Interviewer: The target's only cysteine sits on a strand, among leucines and an isoleucine, where a nanobody meets it. The target is a type II toxin-antitoxin system RelE/ParE family toxin from Campylobacterales, possibly one domain of it.

Its sequence is: MYRLEIADYAKSIIAKQNPKNQRLLQSKLDDLEQGNFSGDKALKGRHKGKFRKRAGDFRIIYLKSEEVLLVCVIHIGHRKDIYKD

The starting nanobody is: QVQLQESGGGSVQAGGSLRLSCVASGSISSIDMMDWYRQAPGKQRELVAGILFNDGTYYGDFVKGRFTISRDNAKNTVYLQMDSLKPEDTAVYYCAAIDSSGGGSGRVYWGHGTQVTVSS

This is the structural model for those sequences.
């Protein structure tokens, strides 16, 4: 069981979604809290060290530490826009 | 390598305040998260607060608004403002830096700890 922390900006993105997308995002966030990283992508280049979980058309970008059992969600965005920063 | 040095610990009466500082040095450009943990005798280390590279913050449930984490990037320093202190806050407080630049799970660097003692 990981401690799941969600940055305020990412929380605001979730809050703006319709109920169907909110349930989808929450389901994927529950996977992170349970330590289920299966199918997630380790990012490369300037994003090395971050991970991406898919949630429909959304991408959840997170950091993790197994040493302290912590997952921090740092960004949630649409698949077309998630890597622009 | 990353070196962390905590300061600001000490003894206060219940209801008092302390401000902890953590100065980071070395290869710090890749640090993604800076956290405060605490450990009391006979207890497991627990998260107090953390701050992300983009200034997002998070707190342990027991904090309940009493502590505030902040950062001064010009000084490579993270602060923990601790208000309304209780005897149960007595512990050694550790600064931790998490570096994910190696790809997998982030590497954790620990400070030496600073003692906080709250008297009733």
């Amino acid at each position: 069981m990981y401690r799941l922390e969600i940055a305020d900006y990412a929380k605001s993105i979730i809050a703006k979604q319709n109920p169907k997308n909110q349930r989808l995002l929450q389901s994927k966030l529950d996977d992170l809290e349970q330590g289920n990283f299966s199918g997630d992508k380790a990012l490369k280049g300037r994003h090395k060290g971050k991970f991406r979980k898919r949630a429909g058309d959304f991408r959840i970008i997170y950091l993790k530490s197994e040493e302290v059992l912590l997952v921090c969600v740092i960004h949630i965005g649409h698949r077309k826009d998630i890597y622009k920063d | 390598q990353v070196q962390l040095q905590e300061s600001g610990g000490g003894s206060v009466q219940a209801g008092g305040s302390l401000r902890l500082s953590c100065v980071a040095s070395g290869s710090i450009s890749s640090i993604d998260m800076m956290d405060w943990y605490r450990q009391a005798p006979g207890k497991q280390r627990e998260l107090v607060a953390g701050i992300l590279f983009n200034d997002g913050t998070y707190y342990g449930d027991f904090v309940k608004g009493r502590f505030t984490i902040s950062r001064d990037n010009a000084k490579n320093t993270v602060y923990l403002q601790m208000d309304s202190l209780k005897p149960e806050d007595t512990a050694v407080y550790y600064c931790a830096a998490i570096d994910s630049s190696g790809g997998g799970s982030g590497r954790v660097y620990w400070g030496h700890g600073t003692q906080v003692t709250v008297s009733s």

Numbering runs sequentially along each chain. How do they fit together?

Designer: All structures and outcomes here are computed predictions about the interface, not measurements. The binder's CDR1 and CDR2 cover that cysteine, C72, and the target's L63, L70 and I74. CDR3 follows the target's K64 to E67, while the framework touches its R3, E67 and V68.

Interviewer: Following N54G in CDR2, how does binding compare with the starting design, our first incumbent?

Designer: It is predicted to be comparable. The asparagine only grazes the target's I74, and glycine makes no lasting contact. Neighbouring contacts are both gained and lost, so this side chain seems dispensable.

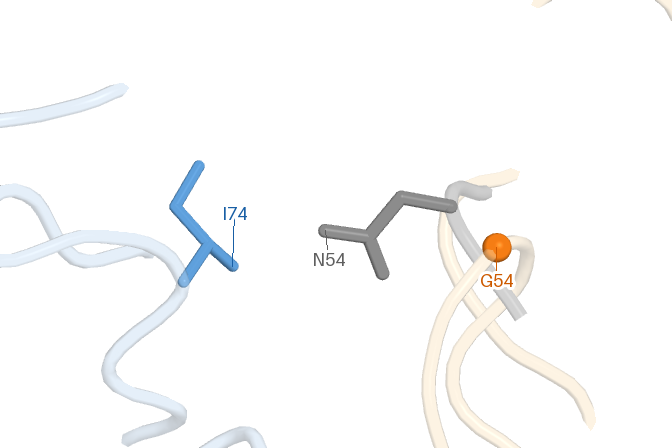
N54G beside I74, with the old side chain gray, the new one orange and target residues blue. In every panel, a dashed line is a polar contact in that particular model; the text follows the consensus of the predictions, so the two can differ.

Interviewer: Does the F53Y variant, also in CDR2, show enhanced affinity?

Designer: No, predicted affinity is similar. Phenylalanine rests on the target's I74, whereas tyrosine lies against its K50 and hydrogen-bonds to it. That looks like an even trade, and the incumbent stays.

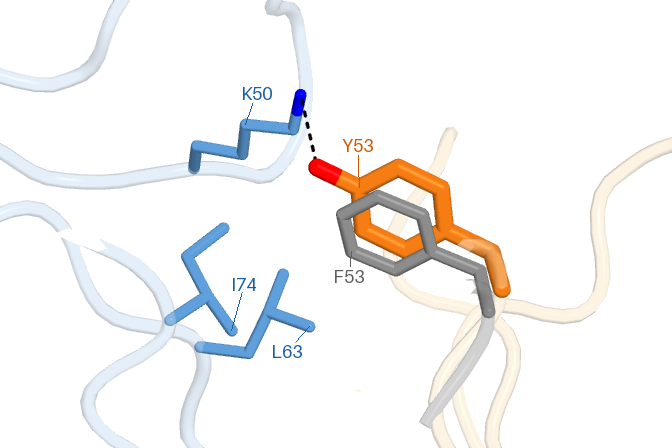
F53Y with the target's K50, L63 and I74.

Interviewer: Does S105Y in CDR3 give better affinity?

Designer: No, about equal in the model. Tyrosine still touches the target's E66 but loses serine's hydrogen bond to its backbone. The binder's G104 bonds there instead, perhaps compensating, while its S100 and G106 lose contacts.

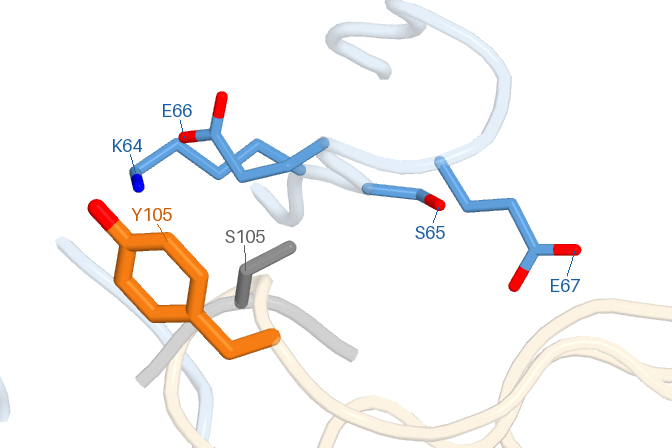
S105Y with the target's K64 through E67.

Interviewer: How does binding compare after the neighbouring substitution, G106S?

Designer: It is expected to be much the same. Glycine's backbone hydrogen bond with the target's K64 gives way to serine's bond with its S65, and the binder's S105 lets go of E66. The loop apparently accommodates a small polar group.

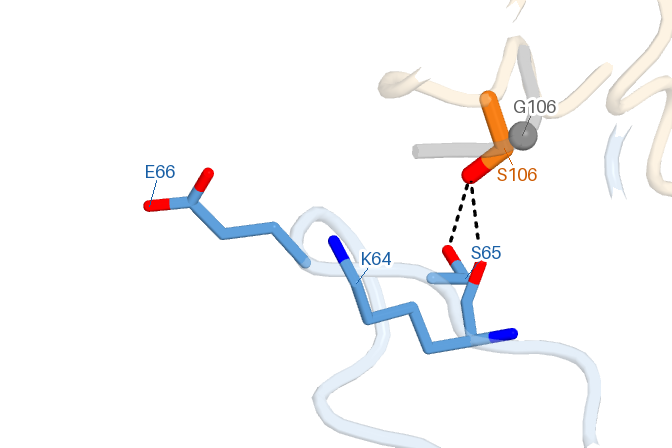
G106S with the target's K64, S65 and E66.

Interviewer: Does G106L show enhanced affinity?

Designer: No, predicted affinity is greatly diminished, and the binder has no reliable placement. Glycine brings this backbone close to the target's K64, so I infer there is room for serine but not for bulky leucine.

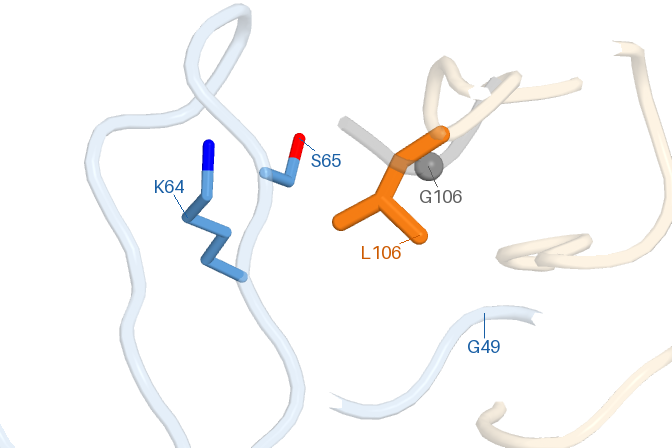
G106L laid onto the earlier pose, with the target's G49, K64 and S65.

Interviewer: Does V108F, further along CDR3, improve affinity?

Designer: No, computed affinity is far poorer. Valine sits against the target's E67, and with phenylalanine the model cannot settle on a complex. The ring may be too large for that spot.

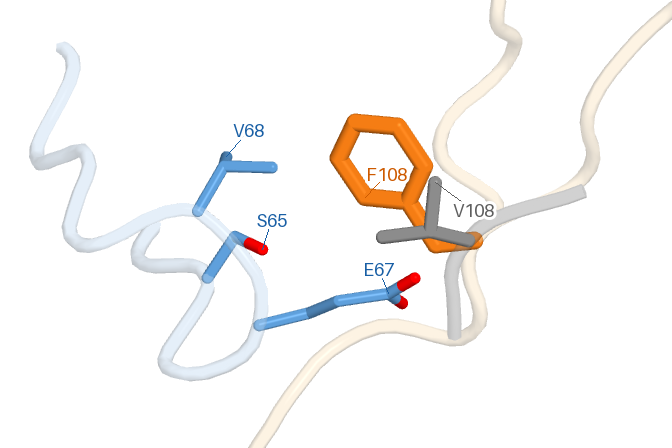
V108F with the target's S65, E67 and V68.

Interviewer: Following M33I in CDR1, how does binding compare?

Designer: It is predicted to be better, making this the incumbent. Both side chains touch the target's L63 and C72, but stiffer, branched isoleucine may seat the loop better on that nonpolar patch. The binder's D32 gains a salt bridge to the target's K50, S100 hydrogen-bonds to the same lysine, and L52 reaches A7, although Y58 leaves C72.

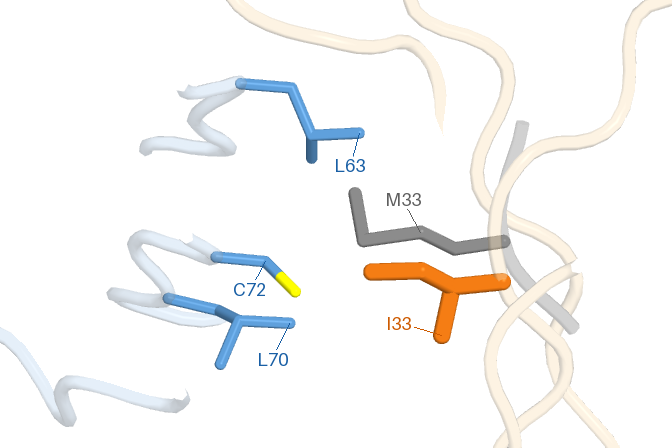
M33I with the target's L63, L70 and C72.

Interviewer: On that background, does S105L show enhanced affinity?

Designer: No, it is sharply diminished in the prediction. Leucine loses serine's hold on the target's E66, and the binder's S100 and G106 lose hydrogen bonds to K50 and K64. Tyrosine was tolerated here earlier, so size alone is an unlikely cause. Unlike tyrosine, leucine keeps no steady contact and brings no replacement bond.

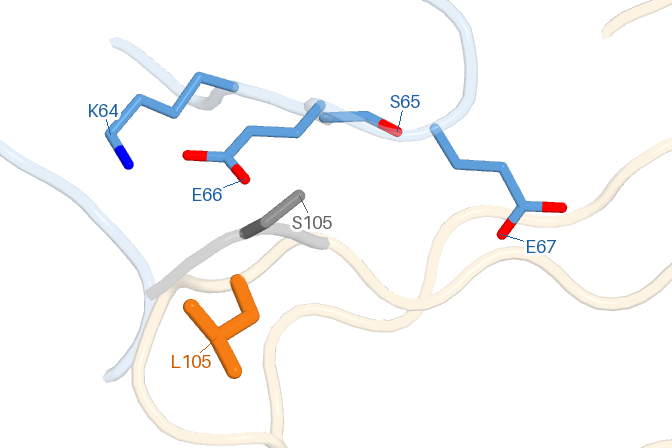
S105L with the target's K64 through E67.

Interviewer: Does S100D in CDR3 give better affinity?

Designer: No, far poorer modelled affinity, with no trustworthy pose. Serine touches the target's G49 and bonds to its K50. An acid might seem suited to lysine, but the binder's D32 already pairs with it, and a second, partly buried charge could be costly.

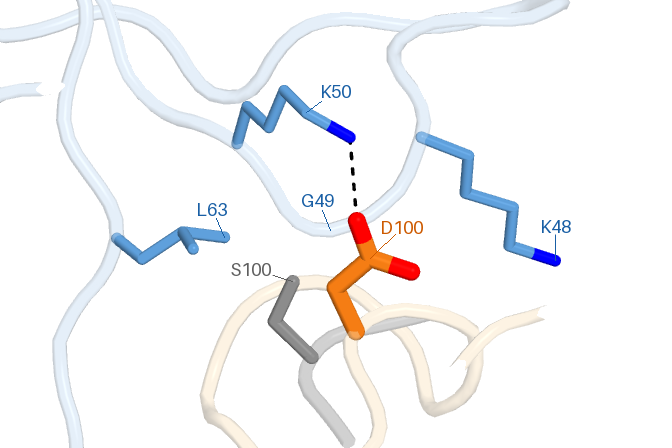
S100D with the target's K48, G49, K50 and L63.

Interviewer: How does the binder fare with D32E in CDR1?

Designer: It is predicted to bind worse. Glutamate keeps the salt bridge to the target's K50 and the contact with L63, but the binder's L52 loses A7 and its S100 loses K50. The extra carbon probably nudges the neighbouring loops.

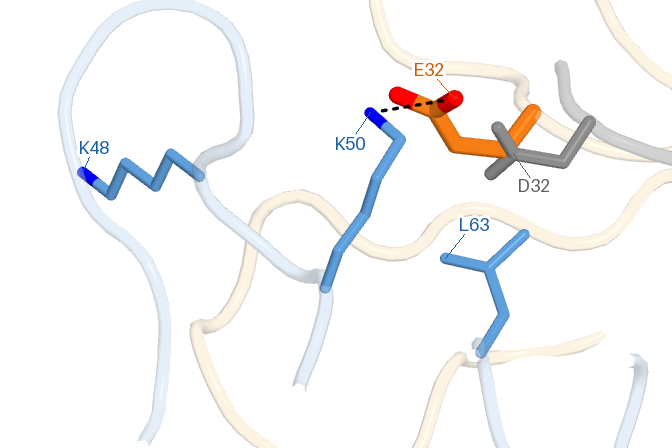
D32E with the target's K48, K50 and L63.

Interviewer: Does the V108N variant show enhanced affinity?

Designer: No, expected affinity drops steeply and the docking becomes uncertain. In the incumbent, valine touches the target's E67 and V68. Asparagine is similar in size but polar, so together with the phenylalanine result, this suggests a need for something both compact and nonpolar.

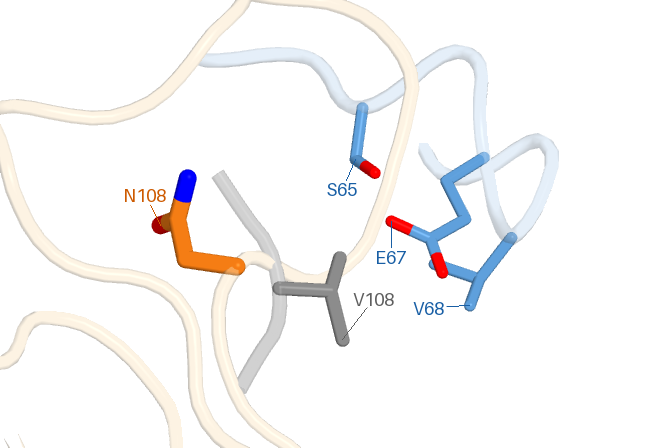
V108N laid onto the earlier pose, with the target's S65, E67 and V68.

Interviewer: Does Y58M in CDR2 give better affinity?

Designer: No, poorer predicted affinity. Tyrosine lies against the target's E5, and methionine keeps that contact while adding C72. The contacts don't explain the drop, though a flat, rigid ring may cover this strand better.

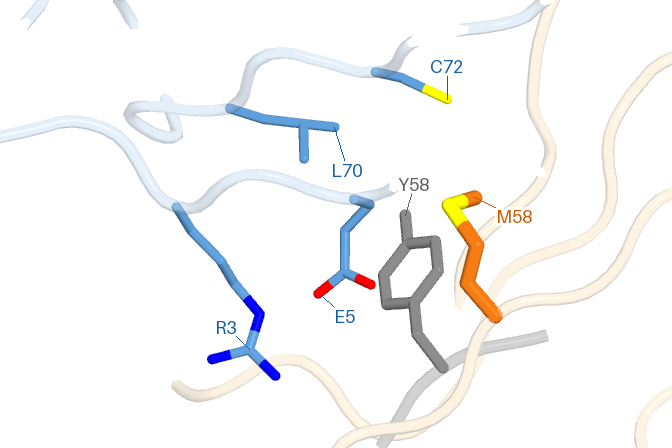
Y58M with the target's R3, E5, L70 and C72.

Interviewer: Following G56Y, also in CDR2, how does binding compare?

Designer: The model has it binding better, so it joins M33I in the incumbent. Glycine hardly reaches the target's D8, whereas tyrosine spreads across E5, I6, A7 and D8 and hydrogen-bonds to E5. The binder's I33 also meets L70. Covering this vacant surface apparently outweighs losing both bonds to K50 and L52's contact with A7.

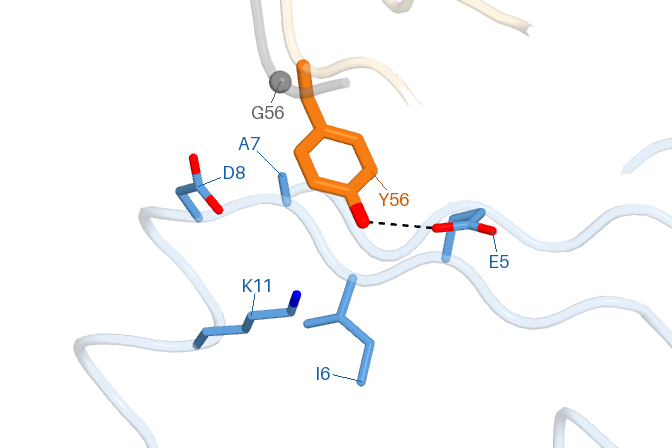
G56Y with the target's E5 through D8 and K11.

Interviewer: Does Y58D show enhanced affinity over that design?

Designer: No, it is predicted to be much weaker, with no dependable binding arrangement. The substitution removes the ring, as methionine did, and also puts a negative charge by the target's E5. Repulsion plausibly explains the larger loss.

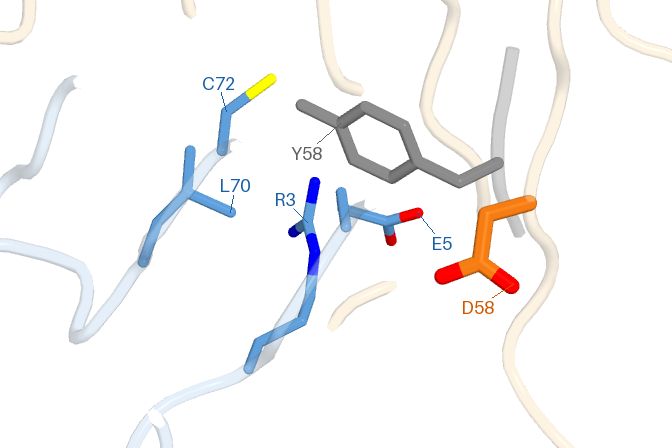
Y58D with the target's R3, E5, L70 and C72.

Interviewer: Does S100F give better affinity than the incumbent?

Designer: Yes, better computed affinity, and it is carried forward. Serine by now touches only the target's G49, while phenylalanine also reaches L63, K64 and S65. The binder's S105 gains S65, although its D32, I33 and L52 each shed a contact. Given the aspartate result, this spot seems to reward nonpolar coverage over negative charge.

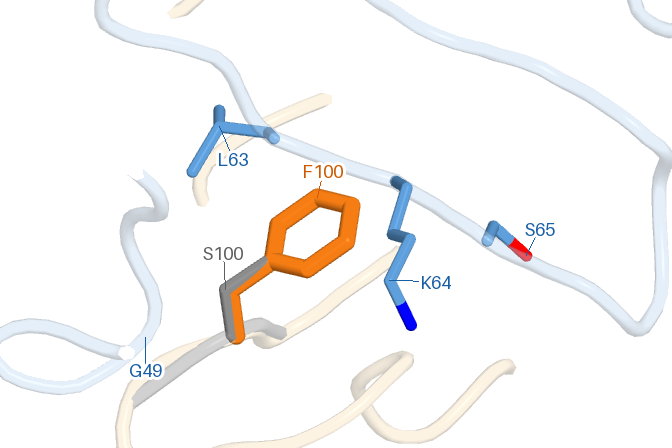
S100F with the target's G49, L63, K64 and S65.

Interviewer: How does binding compare following G103Q in CDR3?

Designer: It is predicted to be worse, so the incumbent stands. Glycine skims the target's K48 and G49, glutamine skims only K48, and the binder's F100 loses G49. The loop may need glycine's flexibility to position that ring.

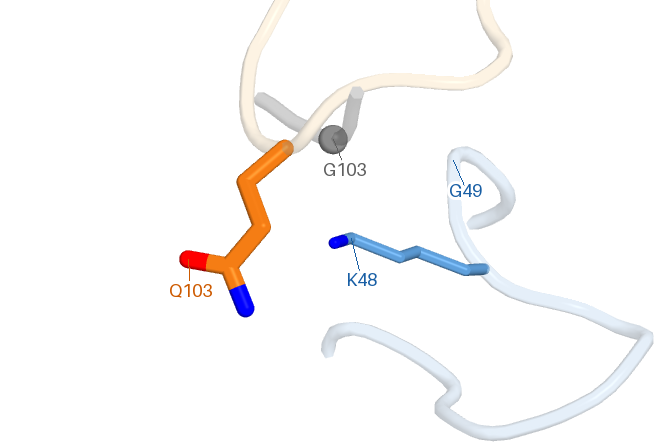
G103Q with the target's K48 and G49.

Interviewer: Which design is best overall?

Designer: M33I+G56Y+S100F, which is predicted to bind far better than the start, with a confidently modelled interface.

Its sequence is: QVQLQESGGGSVQAGGSLRLSCVASGSISSIDIMDWYRQAPGKQRELVAGILFNDYTYYGDFVKGRFTISRDNAKNTVYLQMDSLKPEDTAVYYCAAIDFSGGGSGRVYWGHGTQVTVSS

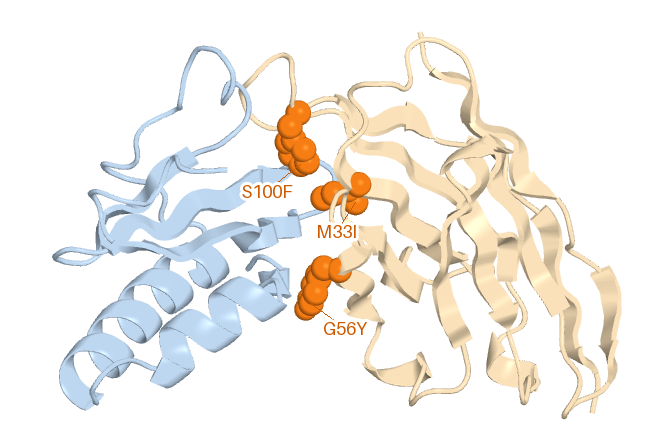
The final complex, with the target pale blue, the binder pale orange and changed side chains as orange spheres.

Interviewer: What does this target want from a binder?

Designer: The predictions favor aromatic rings on both sides of the cysteine patch. The binder's Y56 covers the target's I6 to D8 and hydrogen-bonds to E5 and the I6 backbone, while its F100 spans G49 and L63 to S65. They also favor isoleucine at binder position 33, although it has no steady contact in the final model.

Supporting these are the binder's Y58 on E5, F53 on I74, S105 along K64 to E66, and compact V108 on E67. Its Y37 and W110 meet the target's V68, W110 bonds to E67, and L47 and Y59 hold R3, though no trial varies those four.

On the binder, the predictions favor keeping aspartate at 32, glycine at 103 and a small residue at 106. They argue against aspartate at 58 or 100, methionine at 58, leucine at 105 or 106, and a bulky or polar replacement at 108.